# Fitting a nanobody to a Sphingopyxis TonB C-terminal domain protein

The surface covered by the nanobody is a patch of β-strands bordered by helical segments and loops, with a mixture of hydrophobic and charged side chains. It belongs to a TonB C-terminal domain-containing protein from an unclassified Sphingopyxis.

Target sequence: MKSGAILMAGMLALMATPGAAQSLAQAPVPKGIPNTWIDIMGAPQEMQDRLIGQRRDIRFTLAVGATGRPTGCTHNGSDALGRDVGALTCEQAMRRARFTPAADAAGNPVAGQWSGRAVWCYGDSCLHR

Starting nanobody: QVQLQESGGGLVQAGGSLRLSCAASGSTSSINAVDWDRQAPGKQRELVATITKDGSTKYADSVKGRFTISRDNAKNTVYLQMNSLKPEDTAVYYCNAIELVSKFFAWYYWGQGTQVTVSS

Backbone model:
């Protein structure tokens, strides 16, 4: 998964001290399997009923702190159902997601971003649009 | 996790052909379907073709008869053969791998896309 660029400094291998030049960043890497973060069976029956005949493709982005824990979540749900399943996606991901944090070129943990895509749907419509 | 790498895009004259590849790595046995989508500048992303784990295929009307989706399980690679290309096929093409997590929830993996440009 591509993540946003991290603070970079030059590649000059001049220093082992903190604050050395940075050239590359490592994006946050999920611990475990991200699709287990979302528990659809925990969704209210009313929301499950609203999904019949419906499909919402939720793109979401976690802000991941230097500790590897999510610190924020945004999503692209824009209508009533989309906002609700997007909020549920973010709520569950904020609770359950864990990461090896992003790293700067010197290997120090730094904040980063990670994005996922989850589809809320019903039965066969999850495979076909 | 599943990682996807698209390849095979490029510049081609109208009437020509290209074959796109979507190579999957990681935990690929959990994949239930692979889609090809495309997005042209200023347009919404649209489904082009899909192939399910059981081999069933589906195509958008705009490409039916010209494009063929296929899979090589030994290479964990899905192909999109694009024939009789038209300028309106110009787009970034994305492959998506789809894992059914439950009756109400699917998880998507996708690549960065590959540009296809069809000159008139």
């Amino acid at each position: 998964m591509k993540s946003g660029a991290i603070l970079m400094a030059g590649m000059l291998a001049l220093m082992a001290t903190p604050g050395a030049a940075q050239s590359l960043a490592q994006a946050p890497v999920p611990k475990g399997i991200p699709n287990t973060w979302i528990d659809i069976m925990g969704a209210p029956q009313e929301m499950q009923d609203r999904l019949i005949g419906q499909r919402r493709d939720i793109r979401f982005t976690l802000a991941v702190g230097a500790t590897g824990r999510p610190t924020g979540c945004t999503h692209n749900g824009s209508d009533a159902l989309g906002r609700d399943v997007g909020a549920l996606t973010c709520e569950q991901a904020m609770r359950r997601a864990r990461f090896t944090p992003a790293a700067d070129a010197a290997g120090n943990p730094v904040a980063g971003q990670w994005s996922g895509r989850a589809v809320w749907c019903y039965g066969d419509s999850c495979l076909h649009r | 996790q599943v990682q996807l790498q698209e390849s095979g895009g490029g510049l081609v004259q109208a009437g020509g052909s290209l074959r796109l590849s979507c190579a999957a790595s990681g935990s690929t046995s959990s994949i239930n379907a692979v889609d090809w989508d495309r997005q042209a500048p200023g347009k919404q992303r649209e489904l082009v073709a899909t192939i399910t784990k059981d081999g069933s295929t589906k195509y958008a009307d705009s490409v039916k008869g010209r494009f063929t989706i296929s899979r090589d399980n030994a290479k964990n690679t899905v192909y999109l053969q694009m024939n009789s290309l038209k300028p309106e096929d110009t787009a970034v093409y994305y492959c998506n791998a789809i894992e059914l997590v439950s009756k109400f929830f699917a998880w998507y993996y996708w690549g960065q896309g590959t540009q296809v440009t069809v000159s008139s």

Every structure and change in binding here was computed from modelled interfaces, not measured. Residues are numbered sequentially along each chain, not by an antibody scheme. Each trial added mutations to the best nanobody so far, called the baseline.

## Trial 1: V101P/A106Y

With V101P/A106Y in CDR3, predicted binding was weaker than for the starting nanobody. Proline restricts the backbone and tyrosine adds bulk, but neither design could be placed reliably on the target, so no contacts explained the difference.

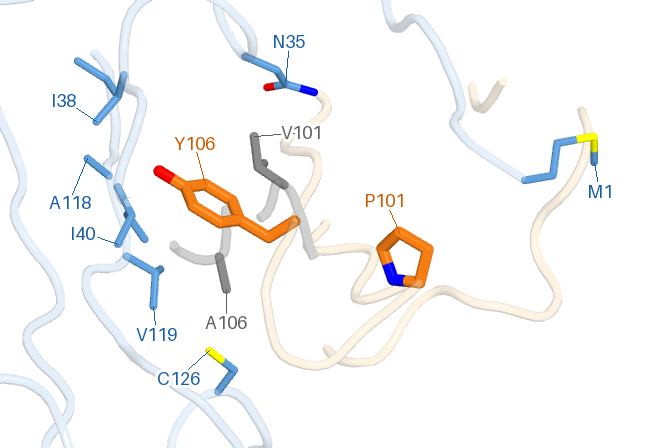
V101P/A106Y near target N35, I38, I40 and V119, with old side chains in gray, new ones in orange and target residues in blue. Here and below, any dashes link polar atoms that lie close in one sampled model; the text counts only contacts that most of the models share.

## Trial 2: D35F/S102Y

D35F/S102Y also underperformed the starting design in silico. Aromatic rings replaced an acid in CDR1 and a small polar residue in CDR3. The binding position remained uncertain, leaving the loss unexplained.

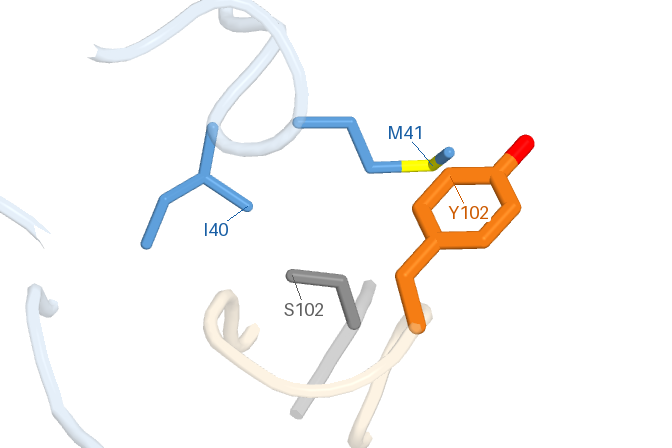
S102Y beside target I40 and M41.

## Trial 3: F104Y/A106G/Y108L

Predicted affinity rose with F104Y/A106G/Y108L, which became the baseline. CDR3 now lay in a defined position along a target strand, with the backbones of Y104, G106 and L108 hydrogen-bonded to those of target C121, V119 and R117, respectively. This alternating pattern is typical of a strand joining the edge of a sheet.

The Y104 side chain rested against target I40, Q48, L51 and Y122 and hydrogen-bonded to Q48, while L108 leaned on target R117. The added hydroxyl and glycine's flexibility may have helped seat the loop, though no mutation was tested alone.

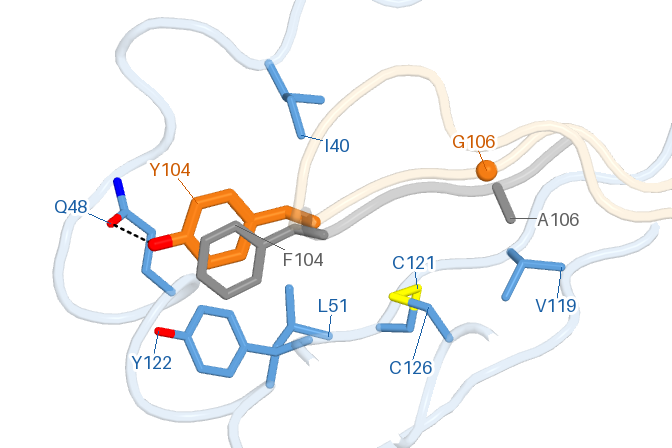
F104Y/A106G among target I40, Q48, L51, V119, C121 and Y122.

## Trial 4: N32L/Y104Q/F105Y

N32L/Y104Q/F105Y was predicted to bind more weakly than the new baseline. The nanobody sat differently, and L32 in CDR1 met target C126 and L127, where asparagine had only grazed L127. Q104 lost the tyrosine's packing, and its backbone paired with target G123 instead of C121. Residue 105 left target I38, I40, A118 and W120 for M41. The lost CDR3 packing probably outweighed the gain in CDR1.

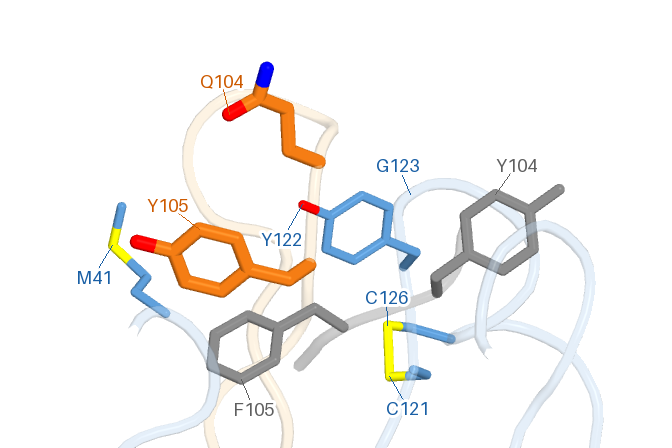
Y104Q/F105Y near target M41, C121, Y122 and G123, with the old binder superimposed on the new pose.

## Trial 5: D54G/F105L

Predicted affinity fell with D54G/F105L. Leucine kept the phenylalanine's contacts with target I38 and W120 but no longer reached I40 or A118, although binder W107 picked up the latter. Position 54 in CDR2 had no lasting contact before or after. Reduced packing may have mattered, but the two mutations could not be separated.

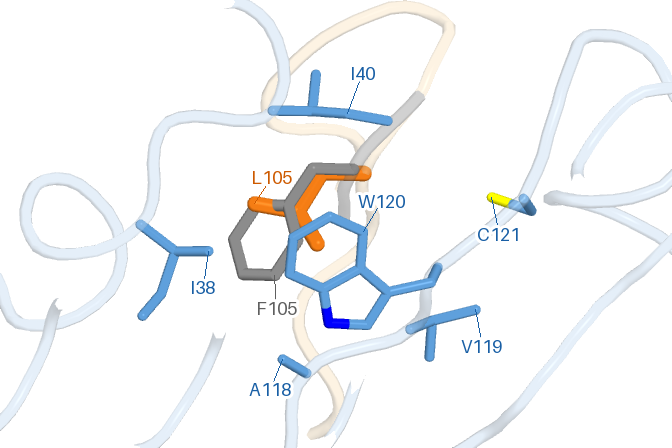
F105L with target I38, I40, A118 and W120.

## Trial 6: I98L/F105L

I98L/F105L outperformed the baseline in silico, and both mutations were carried forward. L98 lay against target V119, as isoleucine had, and L105 again touched target I38 and W120. Binder W107 gained target W114 and A118, while L100 lost target L127.

Since F105L appeared in both a loss and a gain, its smaller footprint could not alone decide the outcome. Removing the β-branch at 98 may have let the loop settle better, though the contacts there showed no change.

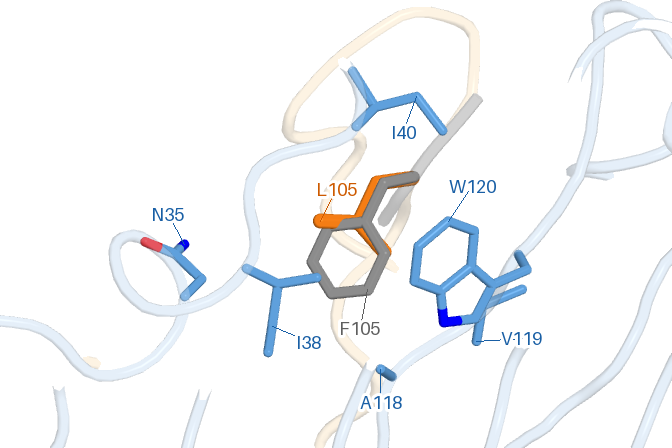
F105L amid target N35, I38, I40, A118 and W120.

## Trial 7: Y104K/L105R

The Y104K/L105R variant was expected to be a much weaker binder, and it had no dependable position on the target. In the baseline, Y104 had covered target I40, Q48 and Y122, and L105 had touched target I38 and W120. Burying charge is costly, so lysine and arginine were probably poor partners for this largely nonpolar patch.

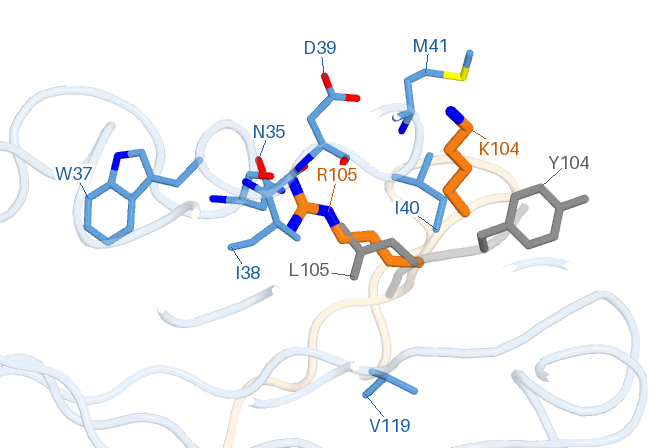
Y104K/L105R overlaid on the earlier pose, near target I38, D39, I40 and M41.

## Trial 8: D35S/G106E

Predicted binding was far weaker with D35S/G106E, and no reliable complex emerged. Serine removed the charge that D35 had used in a salt bridge to target R129. Glutamate put a long, charged side chain where G106 had paired with the backbone of target V119. Either could have undermined the interface.

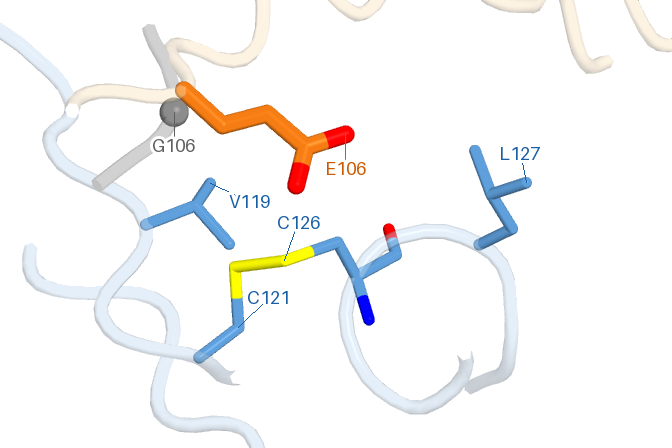
G106E placed on the earlier pose beside target V119, C121, C126 and L127.

## Trial 9: D54G/L108Y

D54G/L108Y was predicted to bind more tightly and became the baseline. The restored tyrosine kept leucine's backbone bond and packing with target R117, spread onto target D57 and V119, and hydrogen-bonded to target R55. Binder K103 gained a backbone bond to target G123, while L100 met target L127 and W107 met target I38. In exchange, L98, L105 and W107 loosened from target V119, W120 and W114, respectively.

A broad ring with a polar tip suits such a mixed surface, making Y108 the likelier contributor. G54 still had no steady contact, but an indirect effect could not be excluded.

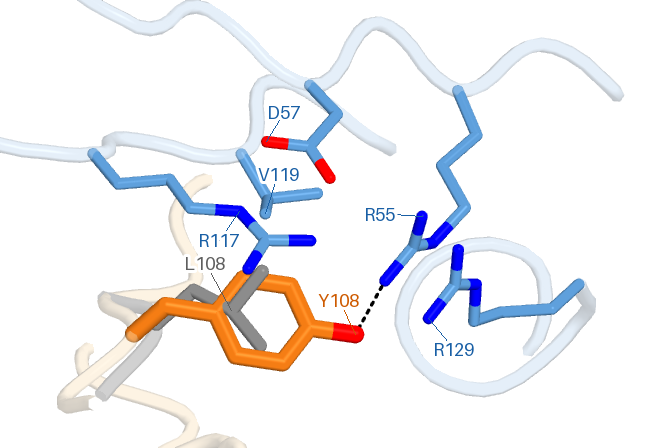
L108Y with target R55, D57, R117, V119 and R129.

## Trial 10: D35N/L98Y

D35N/L98Y underperformed this baseline in silico. Where leucine had only brushed the surface, Y98 pressed against target V119, C126 and H128 and hydrogen-bonded to the C126 backbone. The new asparagine bonded to target H128, which also drew in binder N32, A33 and T50.

However, target R129 lost its salt bridges to binder D35 and D37 and its packing with L47, and binder N96 lost its bond to target R117. The new neutral contacts apparently could not repay the loss around the arginines.

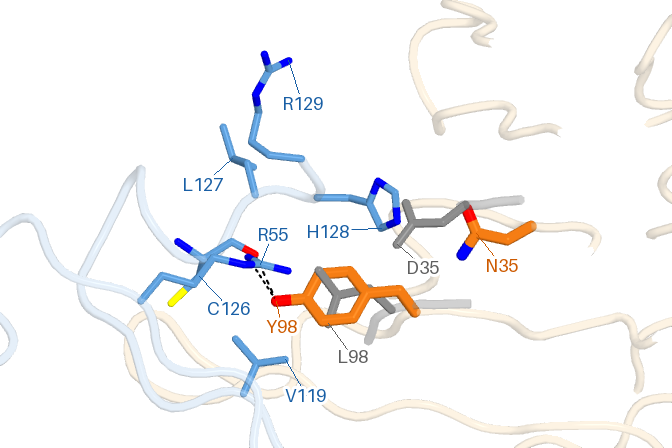
D35N/L98Y near target V119, C126, H128 and R129.

## Trial 11: Y104L/L105I

Predicted affinity fell sharply with Y104L/L105I, and the nanobody's placement became uncertain. Leucine could offer neither tyrosine's hydrogen bond to target Q48 nor its flat face against target I40 and Y122. Isoleucine added a β-branch where L105 had met target I38. Hydrophobicity alone seemed insufficient here.

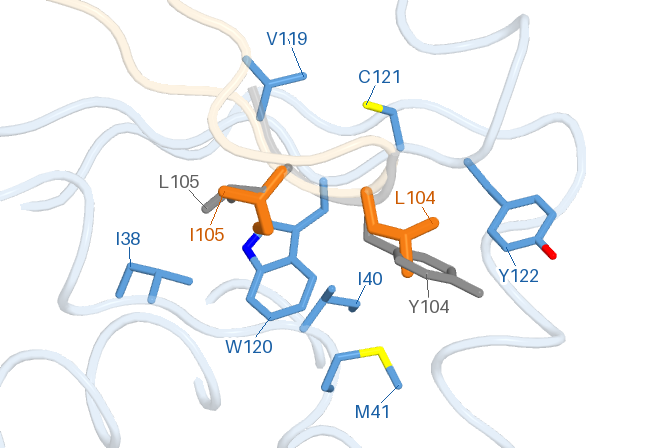
Y104L/L105I beside target I38, I40, W120 and Y122.

## Trial 12: L100R/Y104D

L100R/Y104D was predicted to bind far more weakly, with no well-defined arrangement on the target. Charged residues replaced both the leucine lying on target C126 and L127 and the ring lying on target I40, Q48 and Y122. As in trial 7, trading packing for charge was the likely cost.

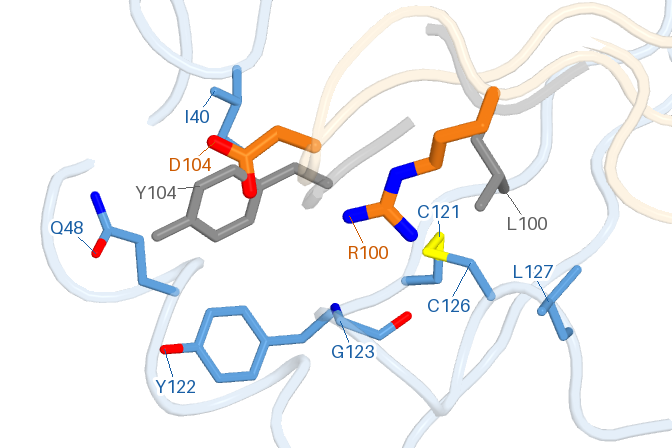
L100R/Y104D superimposed on the earlier pose, with target I40, Q48, Y122, C126 and L127.

## Trial 13: D35H/Y104W

With D35H/Y104W, predicted binding was much weaker. H35 still touched target R129 but formed no salt bridge. W104 retained tyrosine's packing and backbone bond and even reached target L51, yet lost the hydrogen bond to target Q48. Packing survived at both sites, which suggested that one or both of the missing polar interactions mattered.

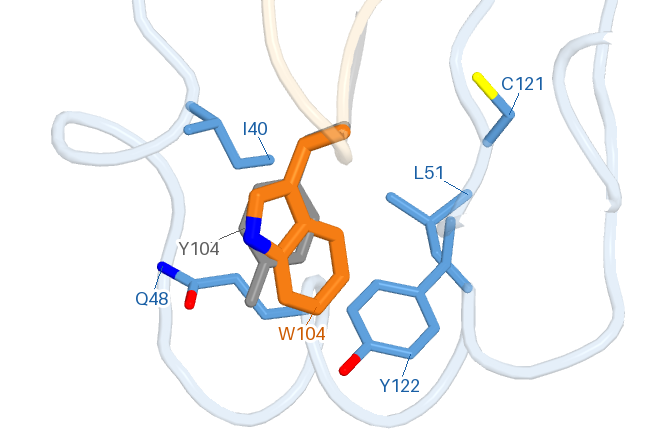
Y104W among target I40, Q48, L51, C121 and Y122.

## Trial 14: N96S/L98I

N96S/L98I underperformed by a wide margin in silico. The shorter serine lost asparagine's hydrogen bond to target R117. Packing increased, with I98 against target V119, Y104 against target L51 and L105 against target W120. The lost bond was a plausible cause, although the returning β-branch at 98 may also have contributed.

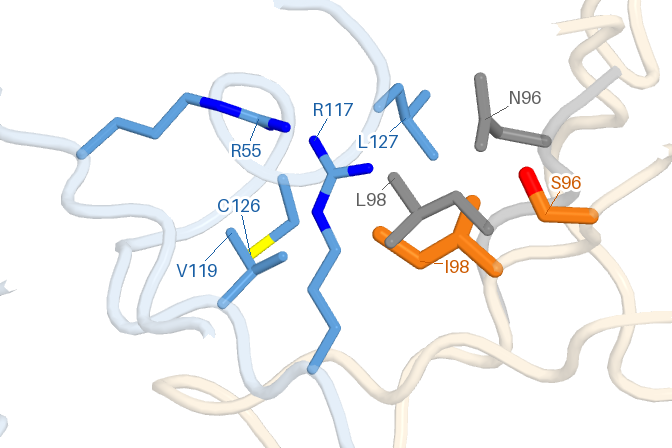
N96S/L98I near target R55, R117, V119 and L127.

## Trial 15: Y104F/G106A/Y108E

A large fall in predicted affinity followed Y104F/G106A/Y108E. Backbone pairing survived at each position, so alanine could fit at 106. F104 kept its packing but had no hydroxyl for target Q48. E108 formed salt bridges with target R117 and R129 while giving up target R55, D57 and V119.

Elsewhere, binder N96 lost target R117 and L100 lost target L127, though L98 and L105 gained some packing. Complementary charge did not rescue the design, perhaps because exposed salt bridges were worth less than the tyrosines' contacts.

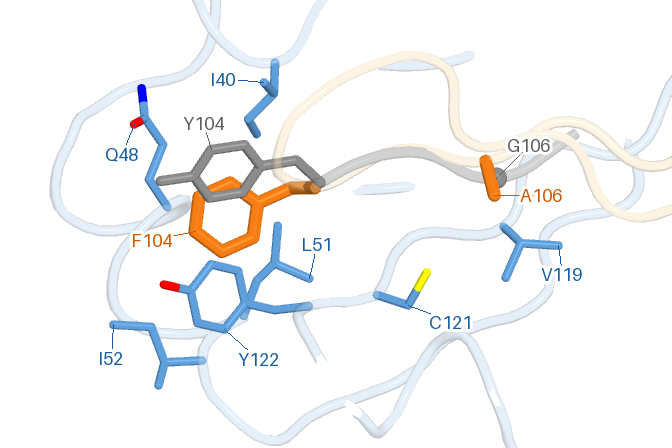
Y104F/G106A with target I40, Q48, L51, V119 and Y122.

## Trial 16: D35S/L100S/Y109A

D35S/L100S/Y109A was expected to be a far weaker binder and could not be positioned with confidence. It removed both the acid facing target R129 and the leucine covering target C126 and L127. Y109 had only skimmed target N35, making the other mutations the more obvious suspects, though it may have supported the loop.

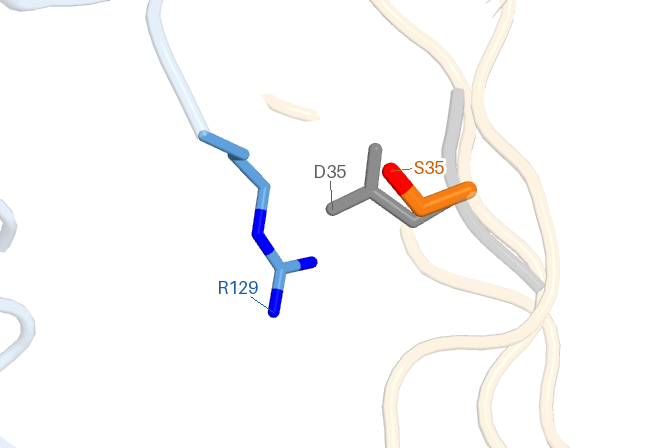
D35S overlaid on the earlier pose next to target R129.

## Trial 17: D35L/Y108H

Predicted affinity fell steeply for D35L/Y108H, which yielded no trustworthy complex. Leucine could not balance the charge of target R129, and the smaller histidine probably could not span target R55, D57, R117 and V119 as tyrosine had.

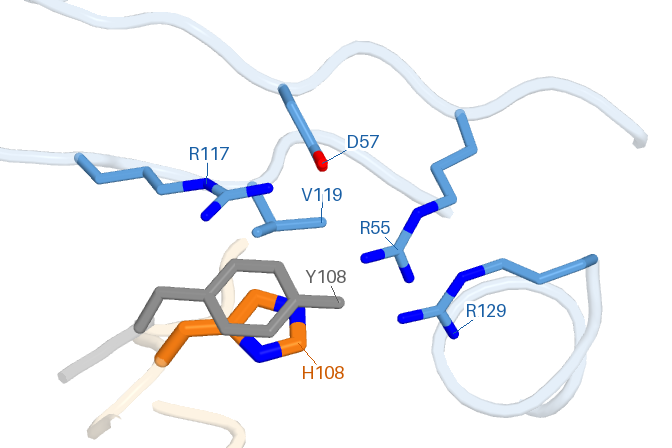
Y108H beside target R55, D57, R117, V119 and R129.

## Trial 18: A33L/G106M

A33L/G106M was predicted to bind much more weakly, and its placement was also unresolved. A33 in CDR1 had lightly touched target L127, and G106 had paired with target V119. Larger side chains may have crowded either site, but there were no reliable new contacts to show this.

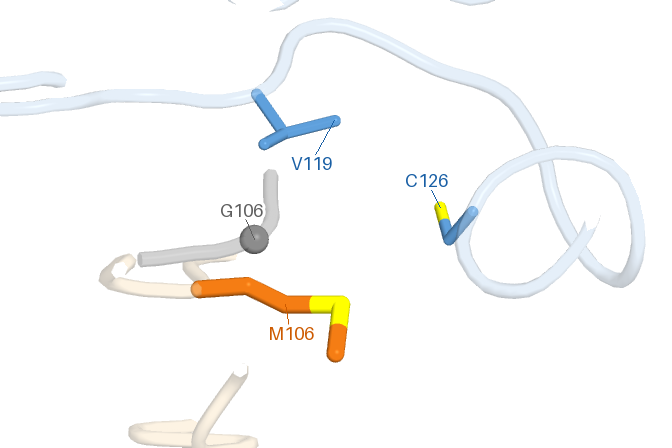
G106M placed on the earlier pose near target V119 and C126.

## The best design

The trial 9 design was the best overall, with far stronger predicted binding than the starting nanobody and a confidently modelled interface. It carried D54G/I98L/F104Y/F105L/A106G, position 108 having returned to tyrosine.

Final sequence: QVQLQESGGGLVQAGGSLRLSCAASGSTSSINAVDWDRQAPGKQRELVATITKGGSTKYADSVKGRFTISRDNAKNTVYLQMNSLKPEDTAVYYCNALELVSKYLGWYYWGQGTQVTVSS

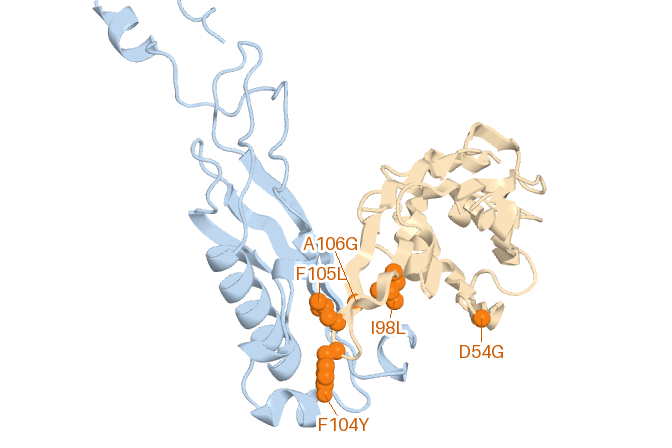
The whole final complex, with the target in pale blue, the nanobody in pale orange and side chains that differ from the start as orange spheres.

## What this target wants from a binder

The predictions favor a CDR3 that pairs its backbone with target R117, V119, C121 and G123. Along it, they favor tyrosine at 104, packing against target I40 and Y122 and bonding to Q48, and tyrosine at 108, covering target R117 and V119 and bonding to R55. Between these, the best design had leucine at 105 and glycine at 106. W107, never varied, lay across target P34, N35, I38, F60 and A118.

Around this core, the predictions favor aspartate at 35, joining framework D37 to hold target R129, asparagine at 96 for target R117, and leucines at 98 and 100 near target C126 and L127.

They disfavor removing the acid at 35, placing charge at 100, 104 or 105, enlarging 106, or replacing either anchoring tyrosine, even with another aromatic. These preferences are inferred from combined mutations, but one pattern recurred: extra packing did not rescue predicted binding when the side-chain bonds to target Q48, R117 or R129 were lost.